# Nanobody design against a DUF5629 domain-containing protein

The surface this nanobody covers belongs to a DUF5629 domain-containing protein from Gammaproteobacteria. It is made mainly of strands and loops, presents a tryptophan and an aspartate to the binder, and runs toward the target's acidic C-terminal tail. None of the designs here has been made or tested, so both the structures and the effects on binding are predictions.

Target sequence: MSSETPLLIDELETADMLIIDDLHAWQFALNEALLDDADAAAEANQPFASEDILLTIDLVDGRTRRQWQFSYNQIMEAQRQPDGESWLLEGPHRLRCLSAIGGEDEDE

Starting nanobody: QLQLVESGGGLVQPGGSLRLSCEASGFVSAIDLTGWYRQAPGKQRELVAFIKRGGGTYYADSVKGRFTISRDNAKNTVYLQMNSLRPEDTAIYYCAARAILLGRIYPYWGKGTPVTVSS

Predicted structure:
């Protein structure tokens, strides 16, 4: 994996919050076993693909519960958009990962 | 449960400054992330900034360099210092917190504090 080629999967592993289709999603999960399988294949210099669900996003919007699920393949095929911040996934869906950076000096 | 109370909003001239406060009460130890959102009339609510329990921060591009989010743990209060205010910063500003309780994530919202930037 090239460190100079951004991948959505890498952003997801460090994200604190997701925005999907302009909706703020406070809860999401990555399939850790699937990530382990992909890492093992990468260490063995082997290709990896899967239709298993990698990312699940949950949102409660008032009385409505919404869920999005994306397979490993869908995440790997995501196209980074010209804004350099968002990704286009099949559906279509637009996804943005938000991550805190640095630390602020803590006053007690 | 968990309550969030915003204060510090008001009317200010362009170029001015305001400091918003969000005081949390209740299950404050469950909060892992506190943020500020804003909503102008006729627009969607947008994220302004957030701060994690560990002190990491995030800012929307539209406010970077002008706004600073900070936390006083002794007072259970998160602040938004807003400098160099512009008319487009006019909005109702909402405090929001993400709490983790028994492995589940719960969002909480304040009632909002209005900010008007106008001559």
């Amino acid at each position: 994996m090239s460190s100079e080629t951004p991948l959505l999967i890498d952003e997801l592993e460090t994200a604190d919050m997701l925005i999907i289709d302009d909706l703020h999603a406070w809860q999401f999960a990555l399939n850790e076993a699937l990530l382990d399988d992909a890492d093992a294949a990468a260490e063995a210099n082997q290709p990896f693909a899967s239709e298993d669900i990698l990312l699940t996003i949950d949102l409660v919007d008032g009385r409505t519960r919404r869920q999005w699920q994306f397979s490993y393949n869908q995440i790997m095929e995501a196209q980074r958009q010209p804004d350099g911040e968002s990704w286009l996934l099949e559906g279509p869906h637009r996804l943005r990962c938000l991550s805190a950076i640095g630390g602020e000096d803590e006053d007690e | 449960q968990l309550q969030l109370v915003e204060s510090g909003g008001g009317l200010v001239q362009p170029g001015g400054s305001l400091r918003l406060s969000c005081e949390a009460s209740g299950f404050v130890s469950a909060i892992d992330l506190t943020g500020w959102y804003r909503q102008a009339p006729g627009k969607q609510r947008e994220l302004v900034a957030f701060i994690k329990r560990g002190g990491g921060t995030y800012y929307a591009d539209s406010v970077k360099g002008r706004f600073t989010i900070s936390r006083d743990n002794a007072k259970n209060t998160v602040y938004l210092q807003m400098n160099s205010l512009r008319p487009e910063d006019t909005a109702i500003y909402y405090c929001a917190a993400r709490a983790i309780l028994l492995g589940r994530i719960y969002p909480y919202w304040g009632k909002g504090t209005p900010v008007t930037v106008s001559s």

Numbering is sequential along each chain and follows no antibody scheme. At the start, the binder's framework residue Y37 and CDR3 residues A96, R98, I105 and P107 gather around target W26. In CDR2, binder K52 forms a salt bridge with target D16, binder F50 and Y58 lie against target L98, and binder T57 shares a backbone hydrogen bond with target I101.

## The CDR2 turn and the target's tail

In round 1, G55I is predicted to weaken association with the target relative to the starting design. The glycine only grazes target G103 and E104, and with isoleucine the binder has no reliable placement. A side chain that branches next to the backbone may suit this turn poorly.

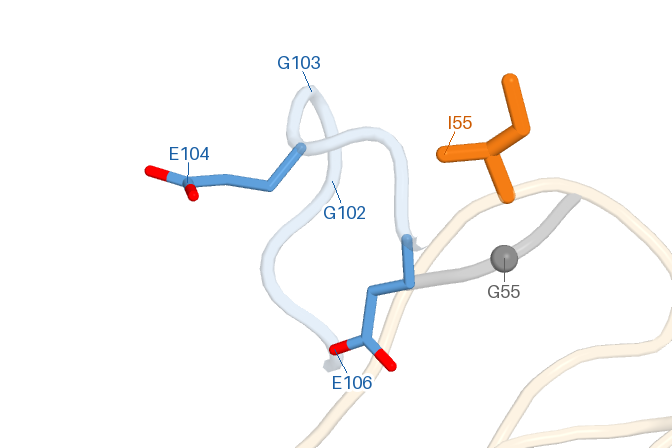
Binder replacement G55I beside target G103 and E104, with the old residue in gray, the new one in orange and target residues in blue. Throughout, dashed lines are the polar contacts of just the one model drawn; some don't hold up in repeat predictions, and the text doesn't count them.

Swapped into the starting design in round 2, G54N boosts predicted binding. The glycine has no consistent partner, whereas asparagine rests against target G103 and E104 and hydrogen bonds to the E104 backbone through both its own backbone and its side chain. A short amide plausibly suits a stretch of tail with exposed peptide groups. G54N is carried forward.

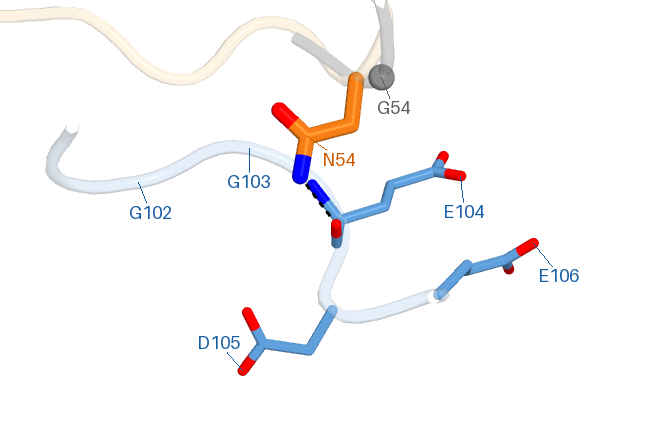
Binder replacement G54N with target residues G102 through E106.

## CDR2 and CDR3 around target D16 and W26

With G55P/R98T in round 3, predicted affinity falls far below that of the best design so far. Binder R98 lies against target W26 and hydrogen bonds to the backbone of target D16 and W26, while binder G55 only brushes target G103. The variant has no dependable bound structure. Threonine lacks arginine's reach and proline restricts the turn, so either could be responsible.

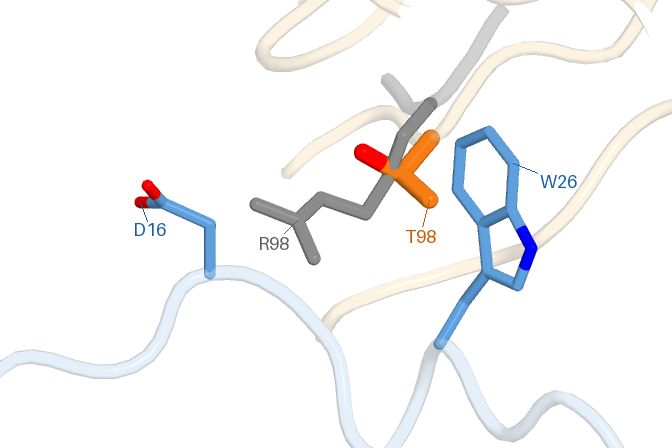
Binder replacement R98T with target D16 and W26.

Round 4 brings K52Y/Y58F, which greatly weakens the modelled association. Beforehand, binder K52 touches target A100 and pairs with target D16, and binder Y58 leans on target L98. Afterward the binder cannot be placed with confidence. Losing lysine's charge seems a larger disturbance than losing tyrosine's hydroxyl, but this round cannot separate them.

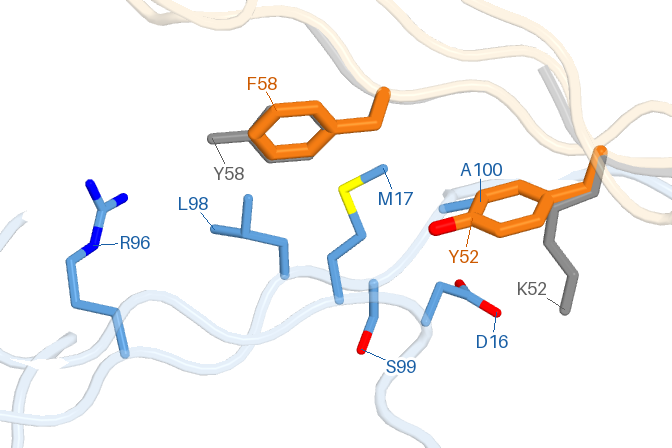
Binder replacements K52Y/Y58F, laid onto the earlier design's pose, near target D16, L98 and A100.

Introduced in round 5, G56S/R98Y severely impairs predicted binding. Serine settles against target A100 and I101, which glycine only skims. Tyrosine, however, makes no lasting contact, so arginine's hold on target D16 and W26 is gone. Binder N54 also loses its side-chain bond to target E104, binder W109 leaves target W26, and binder R104 comes near the similarly charged target R65. The missing arginine is a plausible cause, though it is not isolated.

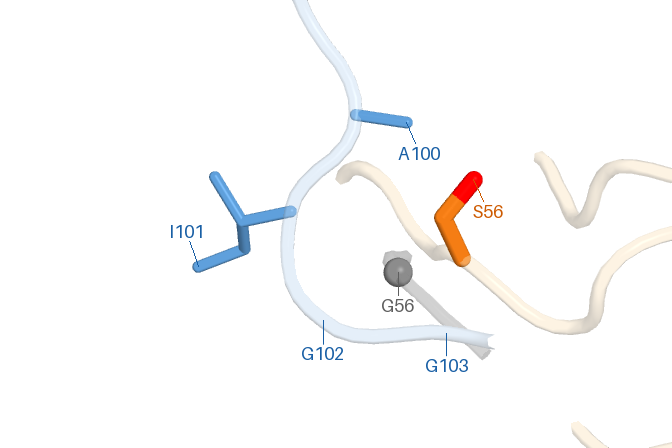
Binder replacement G56S with target A100, I101, G102 and G103.

## CDR2 between the tail and target D16

As a result of N54Q in round 6, expected affinity decreases. Glutamine keeps the amide but carries it one carbon farther out. It only grazes target E104, without asparagine's hydrogen bonds there or its contact with target G103, which suggests that length matters as well as chemistry.

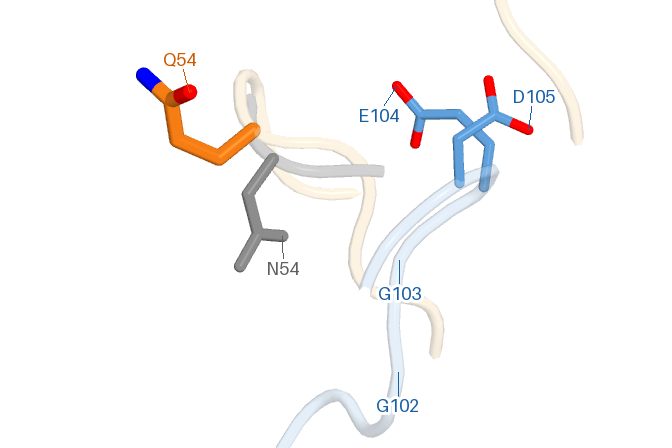
Binder replacement N54Q with target residues G102 through D105.

Relative to the best design so far, N54Y/Y58V in round 7 makes the predicted association much weaker. Tyrosine at binder position 54 lies against target E106 and gives up the hydrogen bonds to target E104. Valine at position 58 touches target A100, where the larger ring meets target L98, and binder L33 loses target M17. Both positions abandon their partners, so the cost cannot be assigned to one.

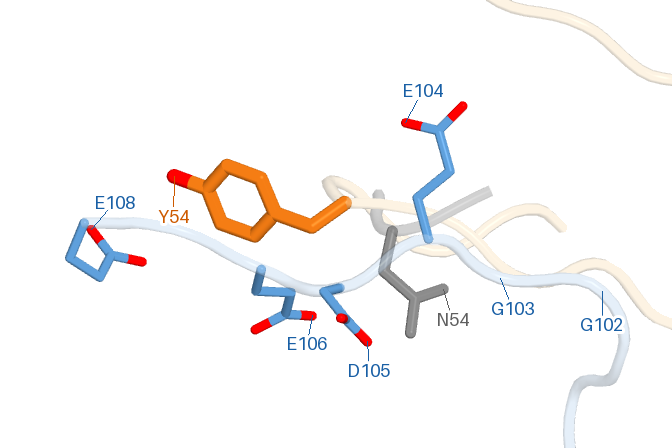
Binder replacement N54Y with the target tail, including G103, E104 and E106.

On its own in round 8, K52R leaves predicted binding about the same. Arginine preserves the salt bridge to target D16 and the contact with target A100, and adds a hydrogen bond to that alanine's backbone. Binder L33 shifts from target M17 to D16, and binder F50 gains target L98. Either positive side chain appears to serve, and the best design so far keeps its lysine.

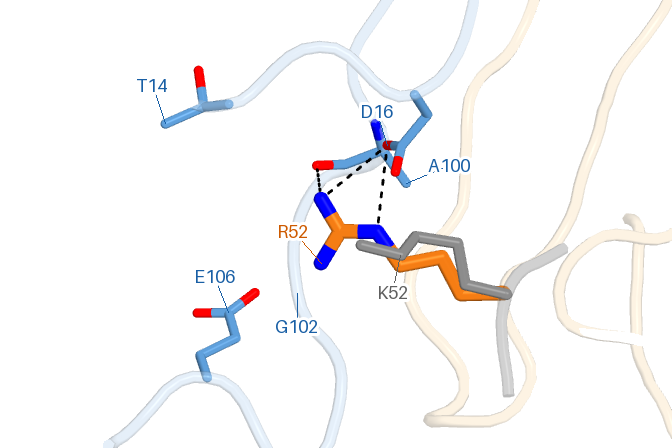
Binder replacement K52R with target T14, D16 and A100.

With F50Y/K52H in round 9, computed affinity drops. Tyrosine keeps phenylalanine's contacts with target D16, M17 and A100, and adds hydrogen bonds to D16 and the A100 backbone. Histidine, shorter than lysine and mostly uncharged, scarcely reaches target D16 or A100 and forms no salt bridge. Other contacts shift too, but one reading is that the new hydrogen bonds cannot repay the lost charge pair.

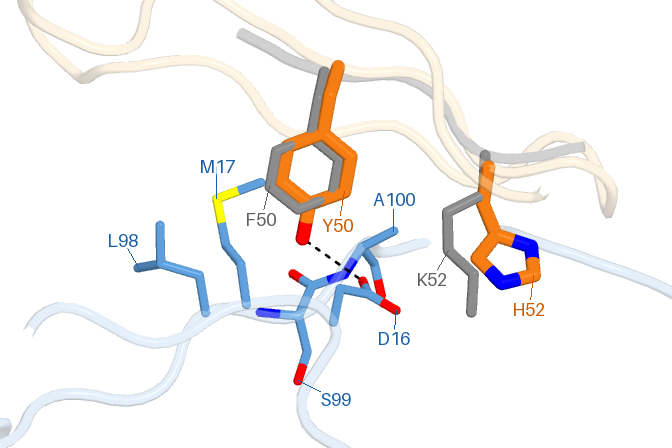
Binder replacements F50Y/K52H with target D16, M17, L98 and A100.

## The target's W26 and I101 loops

In round 10, G56V/R98K sharply weakens the modelled association. The binder's G56 lightly touches target A100 through G103 and its R98 bridges target D16 and W26, but the variant yields no trustworthy pose for comparison. Lysine retains the charge without arginine's flat, hydrogen-bonding guanidinium group, and valine may crowd the target loop. Either could explain the loss.

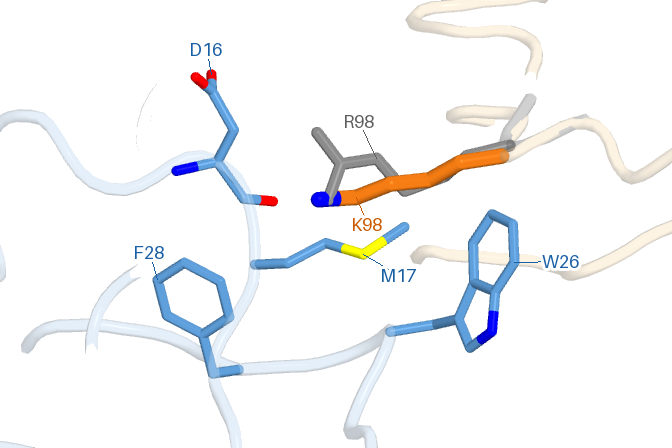
Binder replacement R98K, laid onto the earlier design's pose, near target D16, M17, W26 and F28.

Placed in the best design so far in round 11, T57I/P107R impairs predicted binding. Isoleucine keeps the backbone bond to target I101. Arginine still touches target W26 and adds a hydrogen bond to the backbone of target V60, but binder I105 loses its backbone bond to target Q27. A disturbed CDR3 or a poorly suited hydrophobic residue at position 57 could account for the result.

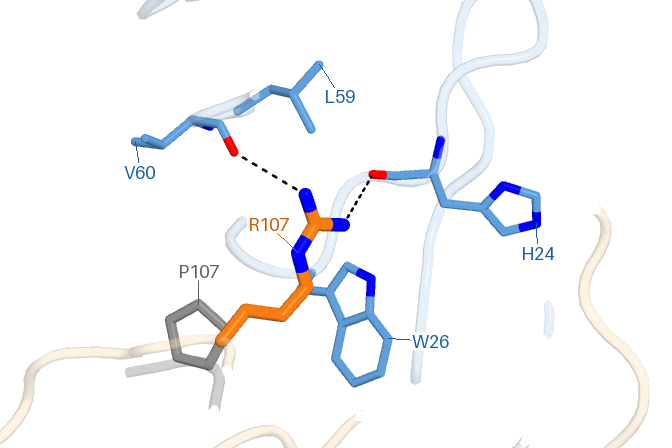
Binder replacement P107R with target H24, W26, L59 and V60.

Following G56A/T57L in round 12, expected affinity declines. Alanine makes firmer contact with target A100 than glycine does, and leucine retains the backbone bond to target I101. The losses appear elsewhere: binder N54's side-chain bond to target E104, binder I105's bond to target Q27, and binder W109's contact with target W26. Added bulk in CDR2 may shift how the whole binder sits.

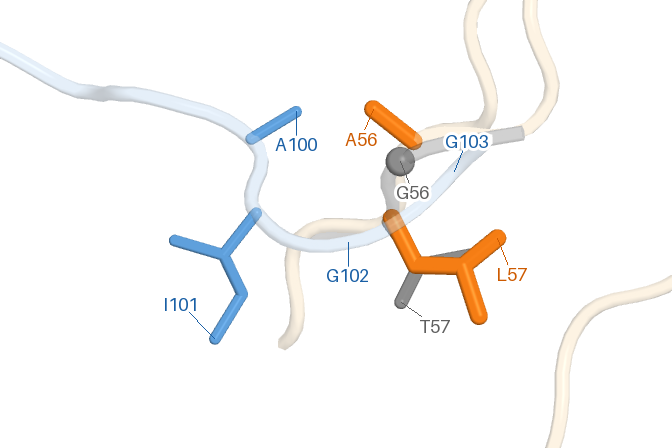
Binder replacements G56A/T57L with target residues A100 through G103.

## CDR2 and its acidic neighbours

In round 13, K52Y alone leaves the predicted association far weaker than in the best design so far. Lysine's salt bridge to target D16 is no longer possible, and no convincing bound arrangement emerges. This replacement is therefore enough for a large loss like that of round 4, probably because a bulky neutral ring cannot complement the aspartate. The effect of Y58F remains unknown.

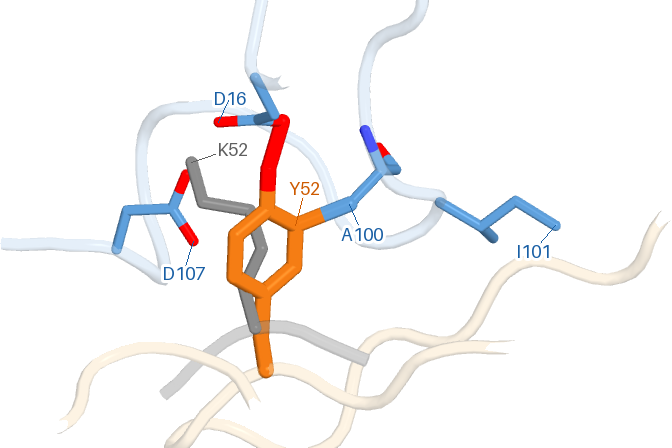
Binder replacement K52Y with target D16, A100, I101 and D107.

Swapped in together in round 14, N54Y/R98N badly impairs modelled binding. The pair removes the side chains that hydrogen bond to the target backbone at E104, D16 and W26, and the variant's placement is uncertain. Asparagine is probably too short to stand in for arginine, but the share of each replacement is unresolved.

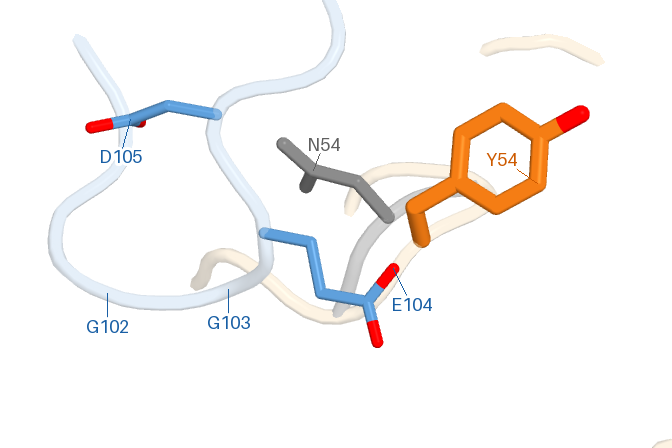
Binder replacement N54Y, laid onto the earlier design's pose, with target residues G102 through D105.

With G55L in round 15, predicted affinity holds, and the replacement is not carried forward. Glycine brushes target G103, and leucine does little more, skimming target G103 and E104. The contrast with G55I suggests that branching near the backbone matters more than size, although round 1 also differs in lacking binder N54.

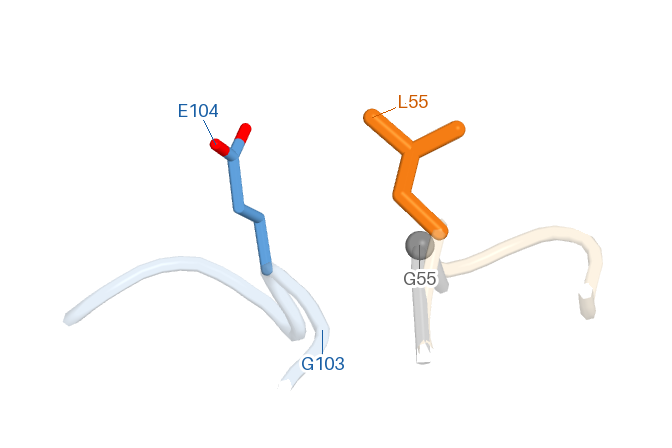
Binder replacement G55L with target G103 and E104.

## Packing at target W26 and along A100 and I101

Relative to the best design so far, T57S/P107I in round 16 strengthens the predicted association. Serine keeps threonine's backbone bond to target I101, and isoleucine takes over proline's contact with target W26. Binder F50 gains target L98, while binder L33, Y37 and W109 lose target M17, H24 and W26, respectively. These contacts do not readily explain the gain, and neither replacement is tested alone. Both are carried forward with G54N.

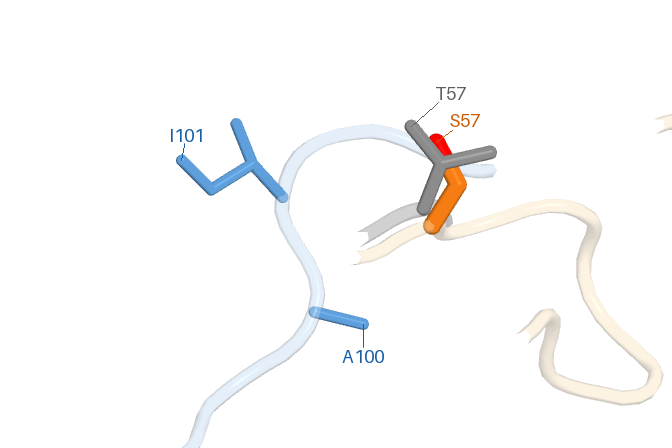
Binder replacement T57S with target A100 and I101.

Added to that design in round 17, K52R/A96I greatly boosts predicted binding. Arginine keeps the salt bridge to target D16 and adds hydrogen bonds to the backbone of target T14 and A100. Isoleucine meets target W26 as alanine does, but has more hydrophobic surface to offer. Binder L47 moves from target H24 to W26, binder Y37 regains target H24, binder L33 gains target D16, and binder F50 leaves target M17. Because K52R alone is neutral in round 8, fuller packing around the tryptophan is a reasonable inference. However, A96I is never isolated, and arginine may contribute more in this changed setting. Both replacements are kept.

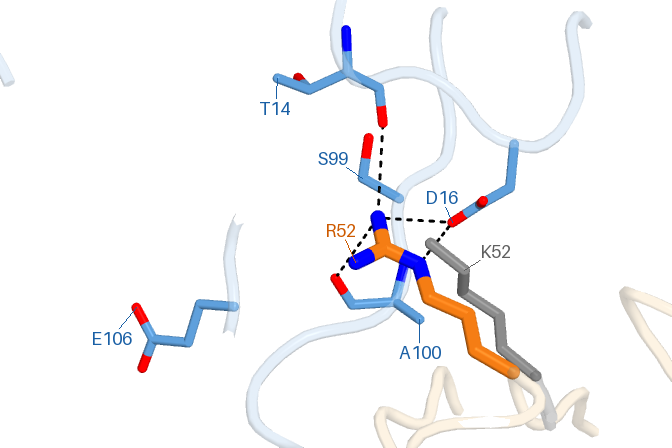
Binder replacement K52R with target T14, D16, S99 and A100.

## The interface as a whole

The best design overall carries K52R/G54N/T57S/A96I/P107I. It is predicted to bind far better than the starting nanobody, and its interface is modelled with confidence.

Final nanobody: QLQLVESGGGLVQPGGSLRLSCEASGFVSAIDLTGWYRQAPGKQRELVAFIRRNGGSYYADSVKGRFTISRDNAKNTVYLQMNSLRPEDTAIYYCIARAILLGRIYIYWGKGTPVTVSS

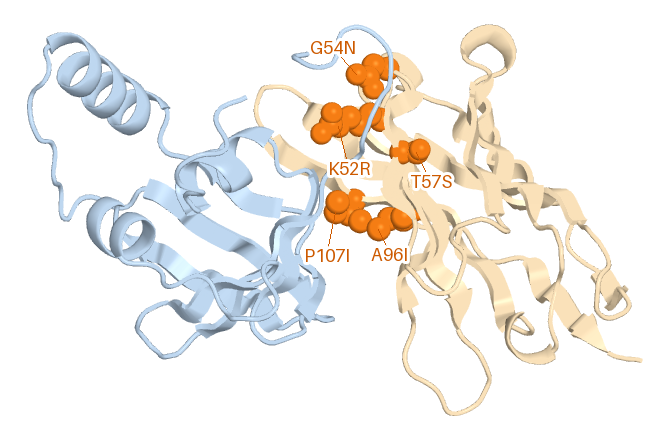
The whole final complex, with the target in pale blue, the binder in pale orange and side chains that differ from the start as orange spheres.

The predictions favor a binder that surrounds target W26 with hydrophobic surface and meets target D16 with a positive charge. Around the tryptophan, that means isoleucine at binder positions 96 and 107, supported by binder L33, Y37, L47 and F50. At the aspartate, it means arginine or lysine at binder position 52. Binder R98 links these target residues and is worth preserving: every variant without it fares far worse, although each also carries another replacement.

Along the target's C-terminal stretch, the predictions favor backbone hydrogen bonds from compact residues, with asparagine at binder position 54 facing target E104 and serine at position 57 facing target I101. They also support keeping binder Y58 against target L98 and glycine at binder positions 55 and 56, though 55 tolerates leucine. The clearest things to avoid in the binder are tyrosine at 52, glutamine at 54 and isoleucine at 55. On the weaker evidence of paired replacements, the predictions also disfavor histidine at 52, tyrosine at 54, proline at 55, added bulk at 56 or 57, and arginine at 107.